# Mutating a minibinder against a DUF3305 domain-containing protein

The target is a DUF3305 domain-containing protein from Gammaproteobacteria.

Target sequence: MKDRFPVSVIIERRSYPDKAWMLDSWSAIGVLPVEAQAAIVSCSSIYQSEDSEQFLYEGYCIELFQDDAESYYANLTGRNPGVFVICEHEEDEDGDEDRDEGEGGTFRPLLVTLSYDEMASYIEVDTPVFDLPIPPPVYDWVEKWVLDNYQPEKKHKRARQKWADNTWKPLRRPVGS

Starting minibinder: MRYRFSRSDEFRYLRQRIRVTLYKNGLPVPPGFETTDDLEEIVDEYEDYMPEDVLEYFEELFR

Predicted starting complex, target first:
Amino acid sequence: MKDRFPVSVIIERRSYPDKAWMLDSWSAIGVLPVEAQAAIVSCSSIYQSEDSEQFLYEGYCIELFQDDAESYYANLTGRNPGVFVICEHEEDEDGDEDRDEGEGGTFRPLLVTLSYDEMASYIEVDTPVFDLPIPPPVYDWVEKWVLDNYQPEKKHKRARQKWADNTWKPLRRPVGS
Amino acid sequence: MRYRFSRSDEFRYLRQRIRVTLYKNGLPVPPGFETTDDLEEIVDEYEDYMPEDVLEYFEELFR
Repeated sequence: MKDRFPVSVIIERRSYPDKAWMLDSWSAIGVLPVEAQAAIVSCSSIYQSEDSEQFLYEGYCIELFQDDAESYYANLTGRNPGVFVICEHEEDEDGDEDRDEGEGGTFRPLLVTLSYDEMASYIEVDTPVFDLPIPPPVYDWVEKWVLDNYQPEKKHKRARQKWADNTWKPLRRPVGS
Repeated sequence: MRYRFSRSDEFRYLRQRIRVTLYKNGLPVPPGFETTDDLEEIVDEYEDYMPEDVLEYFEELFR
């Protein structure tokens, strides 16, 4: 798809078994290209060690919007181009339901974006955001999209002509050279 | 224009791609996978399952 790129997200939960007073920490640690977006979001445990578990979230994509073209351009031309994973802690179930937490993790991706402005708006409301290196196929795709859909305006030429028109022309005298 | 990872990001990304590929195909993770620096040997062993962009990436690393 020209404006969508299917991806999976890897979420990691780290635990501290030797320090009972420390809570688990959660993060997004990977964005991976996939050939096709799954029809429904799913979560699978793909790795477990003594102090770490990793979850594969499927069913996501990166979407590009014309209104955000400048934001993608700024991201790609900045010092550290990134892909941004916006996450949330899953809200508690209603307190009257006594269900075991046997399902996947309680920390999940909301969306994956290449828009710096979109990422910043979530930071403003204290939503967890993870800035990750862009996988090369994703970078090539969004770079081509930006080249096809965004044209930075050249202000220097227009500003020079506007300045010449605004100089109150009578002040410029010929030097008689 | 080809975007490139840093060296440490590169190994992390490749390990993630391989792990997911093995998982999706019901293949066992080799002994020592999480600590090995020899990811090329694993990619060669499971070449028929690997995504083409992963295979191309390994080719560029050596050439």

Every structure and binding effect here is a computational prediction, with nothing measured by experiment.

## Glu34Gln

Is any binding benefit predicted from Glu34Gln?

None. It's a large liability compared with the starting design, which remains the current lead. Glu34, in a binder loop, packs against the target's Tyr47, whereas glutamine only grazes it. The two side chains are similar in size, so the lost negative charge may be what matters.

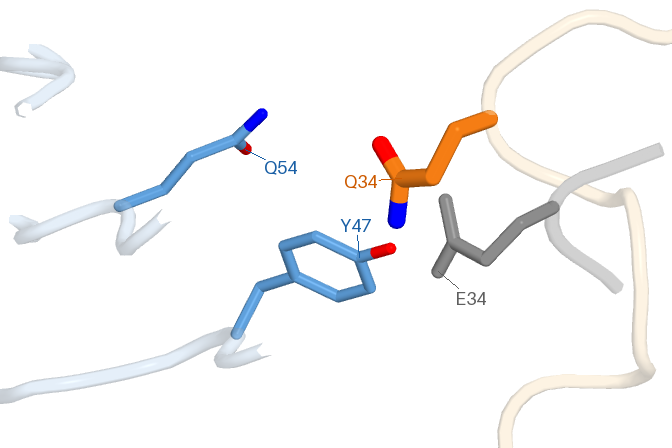
Binder mutation Glu34Gln beside target Tyr47 and Gln54, with the old side chain gray, the new one orange and target residues blue, as in all close-ups. Only one of the repeated predictions is pictured each time, with dashes for its possible hydrogen bonds; a bond that most other predictions lack is treated as absent in the text.

## Gln16Asn + Glu34Lys

What's the verdict on Gln16Asn + Glu34Lys?

Unfavourable, with much weaker predicted binding. Gln16, in the binder's first helix, rests on target Ile10 and Leu32 and hydrogen-bonds to the backbone of target Ile29. The shorter asparagine keeps only the packing here. Lys34 reverses the loop residue's charge and has no lasting contact, while binder Arg19 leaves target Ile46. This variant cannot separate the two mutations' effects.

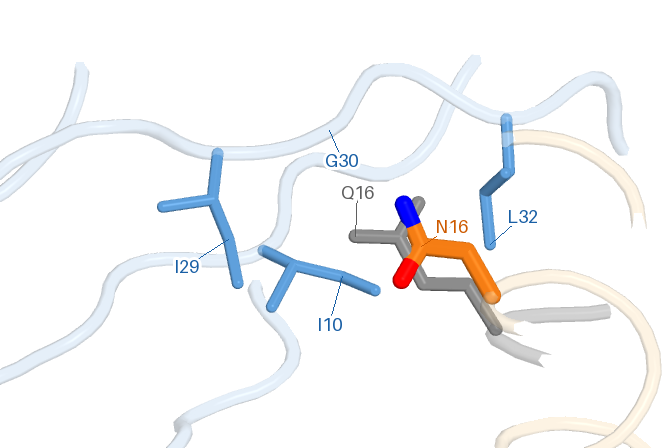
Gln16Asn with target Ile10, Ile29, Gly30 and Leu32.

## Glu34Asp

Does Glu34Asp favour or disfavour binding in the model?

It does neither, so Glu34 stays. Aspartate still packs on target Tyr47, although binder Arg19 loses its hydrogen bond to target Gln54. A shorter acid is tolerated where a neutral amide is not, which suggests that charge counts for more than length.

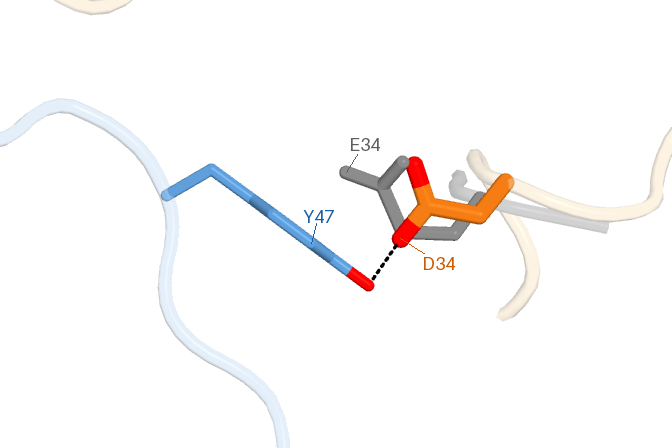
Glu34Asp with target Tyr47.

## Val20Ile + Glu34Asp

Is there any predicted benefit from Val20Ile + Glu34Asp?

None, and the penalty is large. Val20, in the binder's first helix, sits against target Leu32 and Leu56, and isoleucine also reaches Ile10. However, Asp34 now hardly meets target Tyr47, binder Phe5 loses target Pro133, and binder Arg17 loses target Pro33. Since Glu34Asp alone is neutral, isoleucine's extra bulk may be unsettling the fit, at least in this pairing.

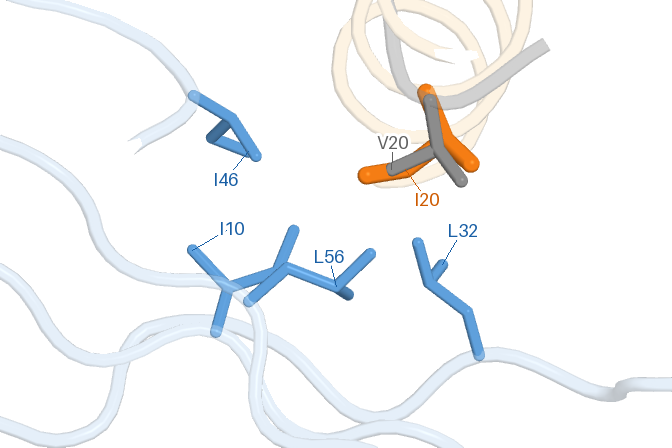
Val20Ile with target Ile10, Leu32, Ile46 and Leu56.

## Phe5Ala

What's the verdict on Phe5Ala?

Neutral. Predicted binding is about unchanged, and the mutation is not kept. Phe5, in the binder's N-terminal loop, covers target Pro133, Ile134, Pro135 and Pro136, while alanine holds on to none of them. The ring looks well suited to this nonpolar stretch, yet appears to be dispensable.

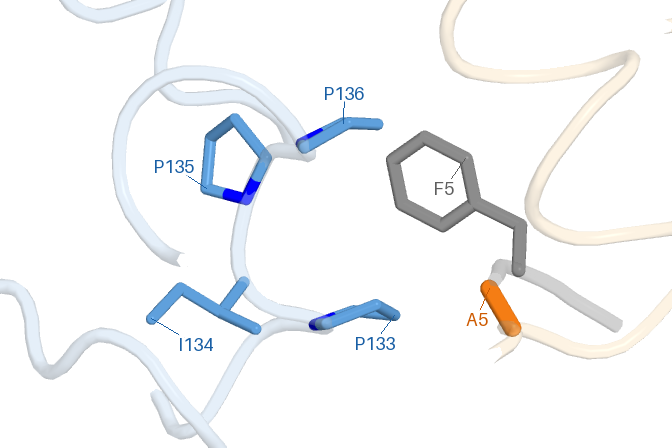
Phe5Ala with target Pro133, Ile134, Pro135 and Pro136.

## Tyr3Met

Is Tyr3Met expected to favour or disfavour binding?

Neither, and the current lead stands. Tyr3, in the same binder loop, lies against target Ile134 and Tyr139, and the flexible methionine finds no stable partner. Again, an aromatic contact near the N-terminus seems to contribute little by itself.

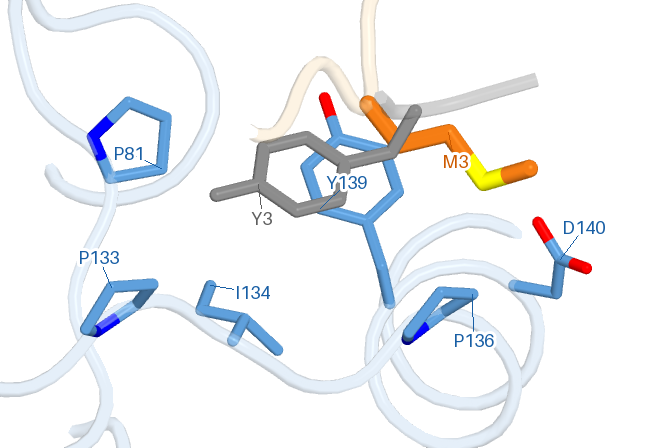
Tyr3Met with target Pro81, Pro133, Ile134, Pro136, Tyr139 and Asp140.

## Glu34Leu

Does the model show any binding benefit from Glu34Leu?

No, it's a liability. Leucine gives up the loop's Glu34 contact with target Tyr47, and the rest of the interface rearranges. Binder Phe5, Tyr13 and Pro31 pick up target Tyr139, Pro137 and Tyr47, respectively. Meanwhile, binder Phe5 leaves target Pro133, binder Arg19 leaves target Ile46, and binder Gln16 loses its hydrogen bond. A hydrophobic side chain seems a poor substitute for the acid.

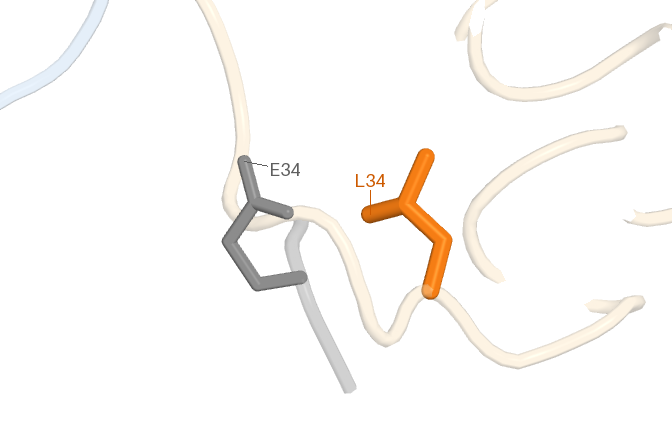
Glu34Leu, with the old binder laid onto the new pose and no target residue close enough to be drawn.

## Arg17Tyr

What's the verdict on Arg17Tyr?

Unfavourable, with a steep drop in predicted binding. Arg17, in the binder's first helix, packs on target Leu32 and Pro33. Tyrosine only brushes Leu32, and binder Tyr13 loses target Pro135. Arginine's long, flexible chain can probably follow this nonpolar surface in a way that a rigid ring cannot.

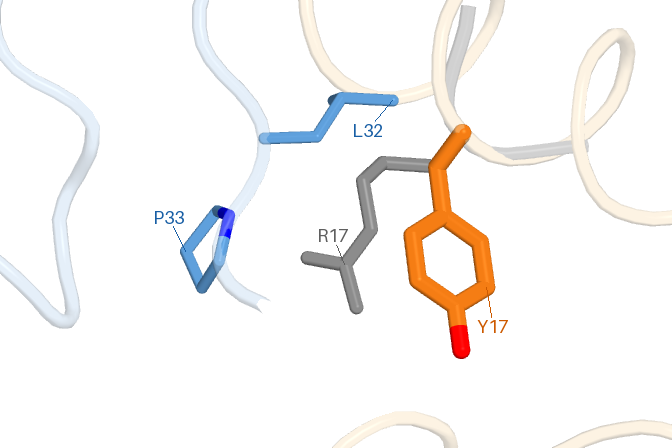
Arg17Tyr with target Leu32 and Pro33.

## Tyr3Met + Glu34Tyr

Does Tyr3Met + Glu34Tyr favour or disfavour predicted binding?

It strongly disfavours it. Neither new loop residue settles on the target, so the Tyr3 contacts with target Ile134 and Tyr139 disappear along with the Glu34 contact with target Tyr47. Tyr3Met alone is neutral, making the replacement of the acid the likelier cause.

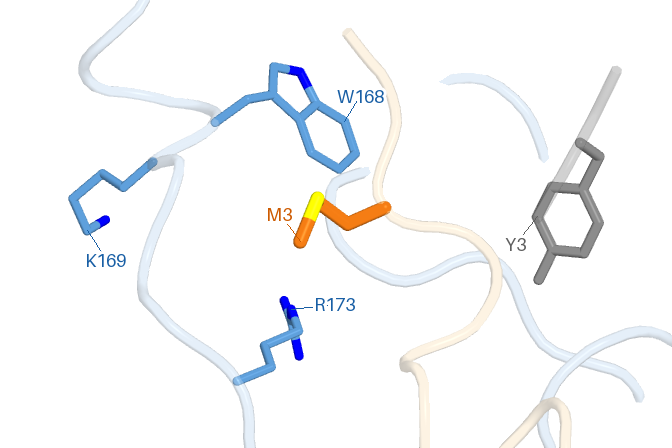
Tyr3Met, with the old binder laid onto the new pose, near target Trp168, Lys169 and Arg173.

## Arg2His

Is any binding benefit expected from Arg2His?

No benefit, no harm, and Arg2 stays. Neither arginine nor histidine makes a persistent target contact from this spot in the binder's N-terminal loop, so the swap probably has little to disturb.

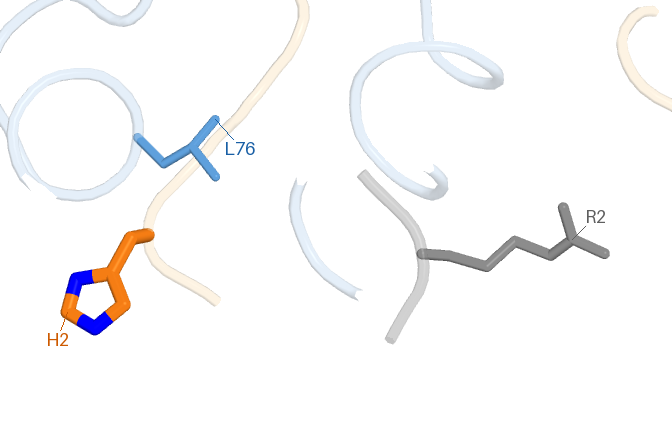
Arg2His, with the old binder laid onto the new pose, near target Leu76.

## Tyr13Leu

What's the verdict on Tyr13Leu?

Unfavourable, with far weaker predicted binding. From the binder's first helix, Tyr13 spans target Leu32, Pro33, Pro135 and Pro136. With leucine, the binder cannot be placed reliably, so its contacts are unknown. Aromatic rings pack well against prolines, and leucine may be too small to bridge these two target segments.

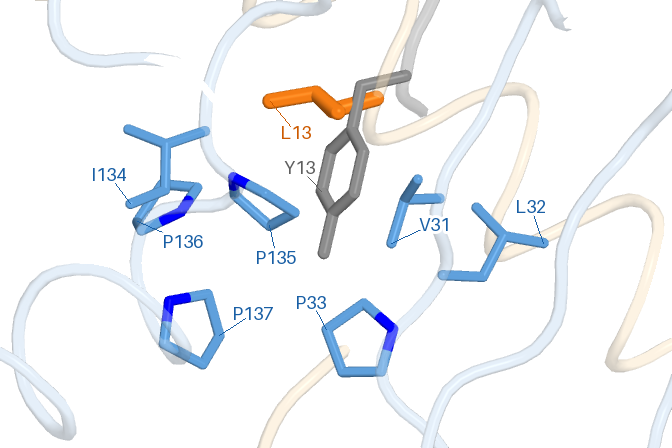
Tyr13Leu with target Val31, Leu32, Pro33 and Ile134 through Pro137.

## Arg19Thr

Does Arg19Thr favour or disfavour binding in the model?

It favours binding, and this variant becomes the current lead. Arg19, in the binder's first helix, packs on target Ile46 and Tyr47 and hydrogen-bonds to target Gln54. Threonine keeps only Ile46, but the following binder loop gains a grip on target Tyr47: Val29 packs against it, and Gly32 and Phe33 form backbone hydrogen bonds to it. Removing the long arginine plausibly makes room for that loop.

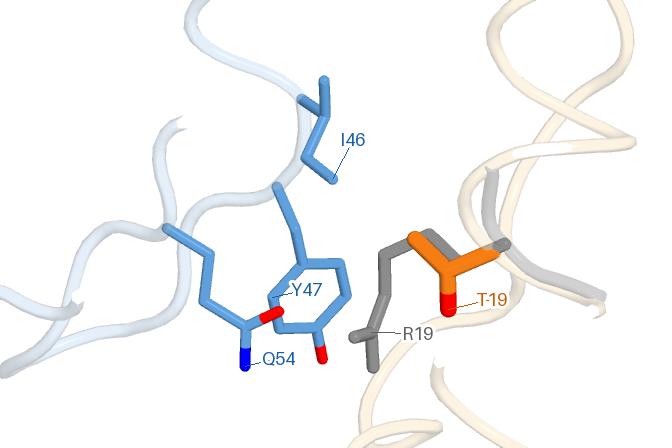
Arg19Thr with target Ile46, Tyr47 and Gln54.

## Phe33Tyr

Is any further benefit predicted from Phe33Tyr?

None. It's a liability relative to the current lead, which carries Thr19. This binder loop residue keeps its backbone hydrogen bond to target Tyr47 with either side chain, so the contacts don't explain why an added hydroxyl hurts.

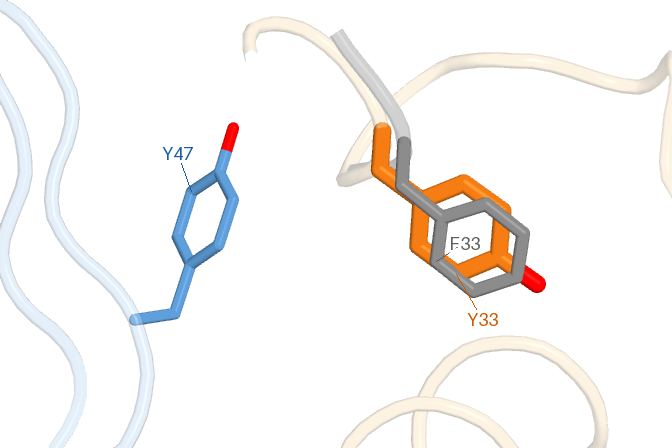
Phe33Tyr with target Tyr47.

## Met1Lys + Pro30Trp

What's the verdict on Met1Lys + Pro30Trp?

Unfavourable. Predicted binding is much weaker, and no dependable pose emerges. In the current lead, binder Met1 has no regular target contact and binder Pro30 just skims target Tyr47. Trading a rigid proline for bulky tryptophan could distort the loop that holds Tyr47, but neither mutation is tested alone.

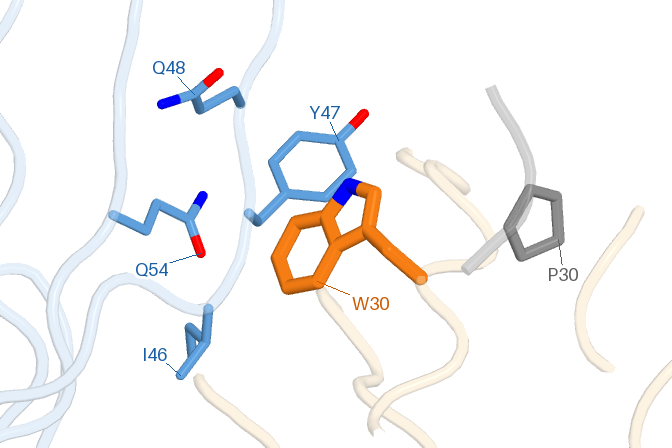
Pro30Trp, with the variant laid onto the earlier design's pose, near target Ile46, Tyr47, Gln48 and Gln54.

## Phe5Met + Phe11Leu

Is Phe5Met + Phe11Leu expected to favour or disfavour binding?

It favours binding, and both mutations join Thr19 in the current lead. In the N-terminal loop, Met5 retains target Pro133 and Pro136 but lets go of Ile134 and Pro135. Binder position 11, in the first helix, has no sustained target contact before or after. The contacts don't account for the gain, and neither mutation can take the credit alone.

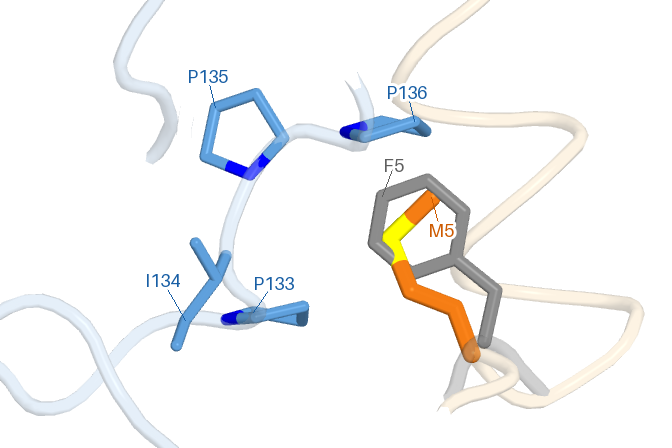
Phe5Met with target Pro133, Ile134, Pro135 and Pro136.

## Asp9Met + Gln16Met

Is there any predicted benefit from Asp9Met + Gln16Met?

None, and the cost is large. Both sit in the binder's first helix. Met9 packs on target Pro133 as aspartate does. Met16 adds packing on target Ile29 and Gly30 to that on Ile10 and Leu32, but cannot donate glutamine's hydrogen bond to the Ile29 backbone. Binder Gly32, Phe33 and Glu34 also lose their hold on target Tyr47. Extra nonpolar contact apparently fails to offset these losses, though either mutation could be responsible.

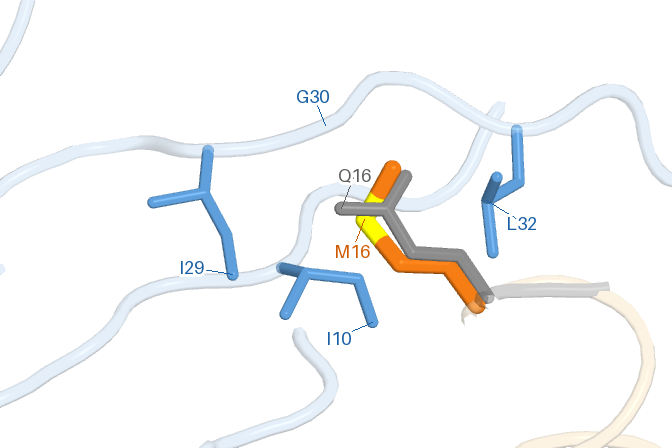
Gln16Met with target Ile10, Ile29, Gly30 and Leu32.

## Gln16Asn

What's the verdict on Gln16Asn by itself?

Neutral. Predicted binding is much the same, so Gln16 stays. This time asparagine preserves both the packing on target Ile10 and Leu32 and the hydrogen bond to the target's Ile29 backbone, suggesting that either amide can serve. That casts suspicion on Lys34 in Gln16Asn + Glu34Lys, although the surrounding binder has since changed.

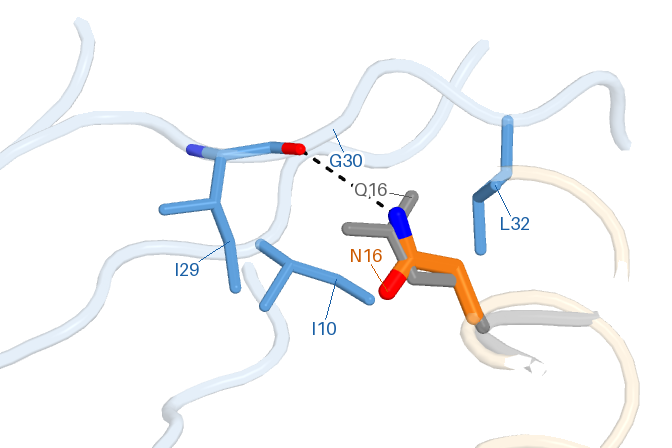
Gln16Asn with target Ile10, Ile29, Gly30 and Leu32.

## Gln16Arg + Glu34Ser

Does Gln16Arg + Glu34Ser favour or disfavour predicted binding?

It heavily disfavours it, leaving no trustworthy pose. In the current lead, binder Glu34 forms a salt bridge with target Arg14, hydrogen-bonds to target Ser52 and packs on target Tyr47, despite the like charge of target Glu12 nearby. Serine cannot make that salt bridge, and arginine at binder position 16 brings bulk and charge next to target Ile10 and Leu32. Either change could be damaging.

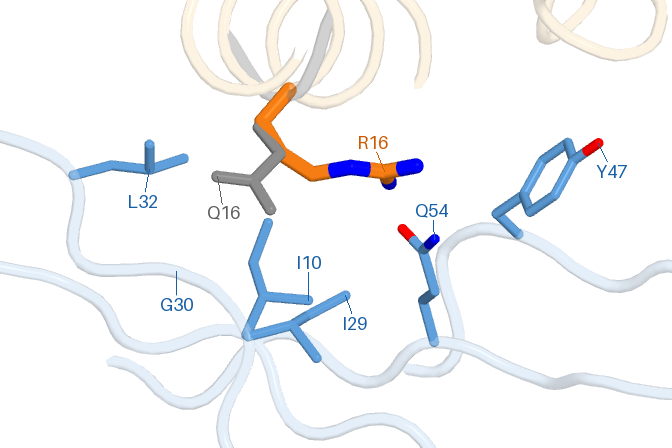
Gln16Arg, with the variant laid onto the earlier design's pose, near target Ile10, Ile29, Gly30, Leu32, Tyr47 and Gln54.

## Phe5Met + Phe11Leu + Arg19Thr

Which design comes out best overall?

The one carrying Phe5Met + Phe11Leu + Arg19Thr. It is predicted to bind better than the starting design, with a confidently modelled interface.

Final sequence: MRYRMSRSDELRYLRQRITVTLYKNGLPVPPGFETTDDLEEIVDEYEDYMPEDVLEYFEELFR

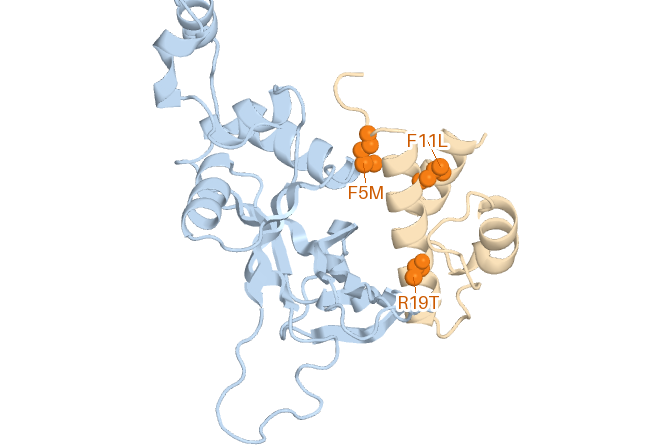
The whole final complex, with the target pale blue, the binder pale orange and the side chains that differ from the start as orange spheres.

## What does this target want from a binder?

The predictions favour a helix laid across the target's nonpolar surface around Leu32. On the binder, that means an aromatic ring at position 13 to reach target Pro33, Pro135 and Pro136, a flexible arginine at 17, and probably a compact valine at 20. Glutamine or asparagine at 16 supplies a hydrogen bond to the target's Ile29 backbone. Binder Tyr23 packs on target Ser44 and Ile46, and binder Lys24 pairs with target Glu58, but neither is tested by mutation.

The predictions also favour a small threonine at binder position 19, which appears to let the loop close on target Tyr47, and an acid at 34, where glutamate can pair with target Arg14. Binder positions 2, 3 and 5 are more forgiving, and Met5 with Leu11 helps as a pair.

The changes to avoid, on these predictions, are removing the negative charge at binder position 34, putting leucine at 13, and putting tyrosine at 17 or 33. Isoleucine at 20, tryptophan at 30, and methionine or arginine at 16 also warrant caution, though each fares badly only as tested, alongside a second mutation.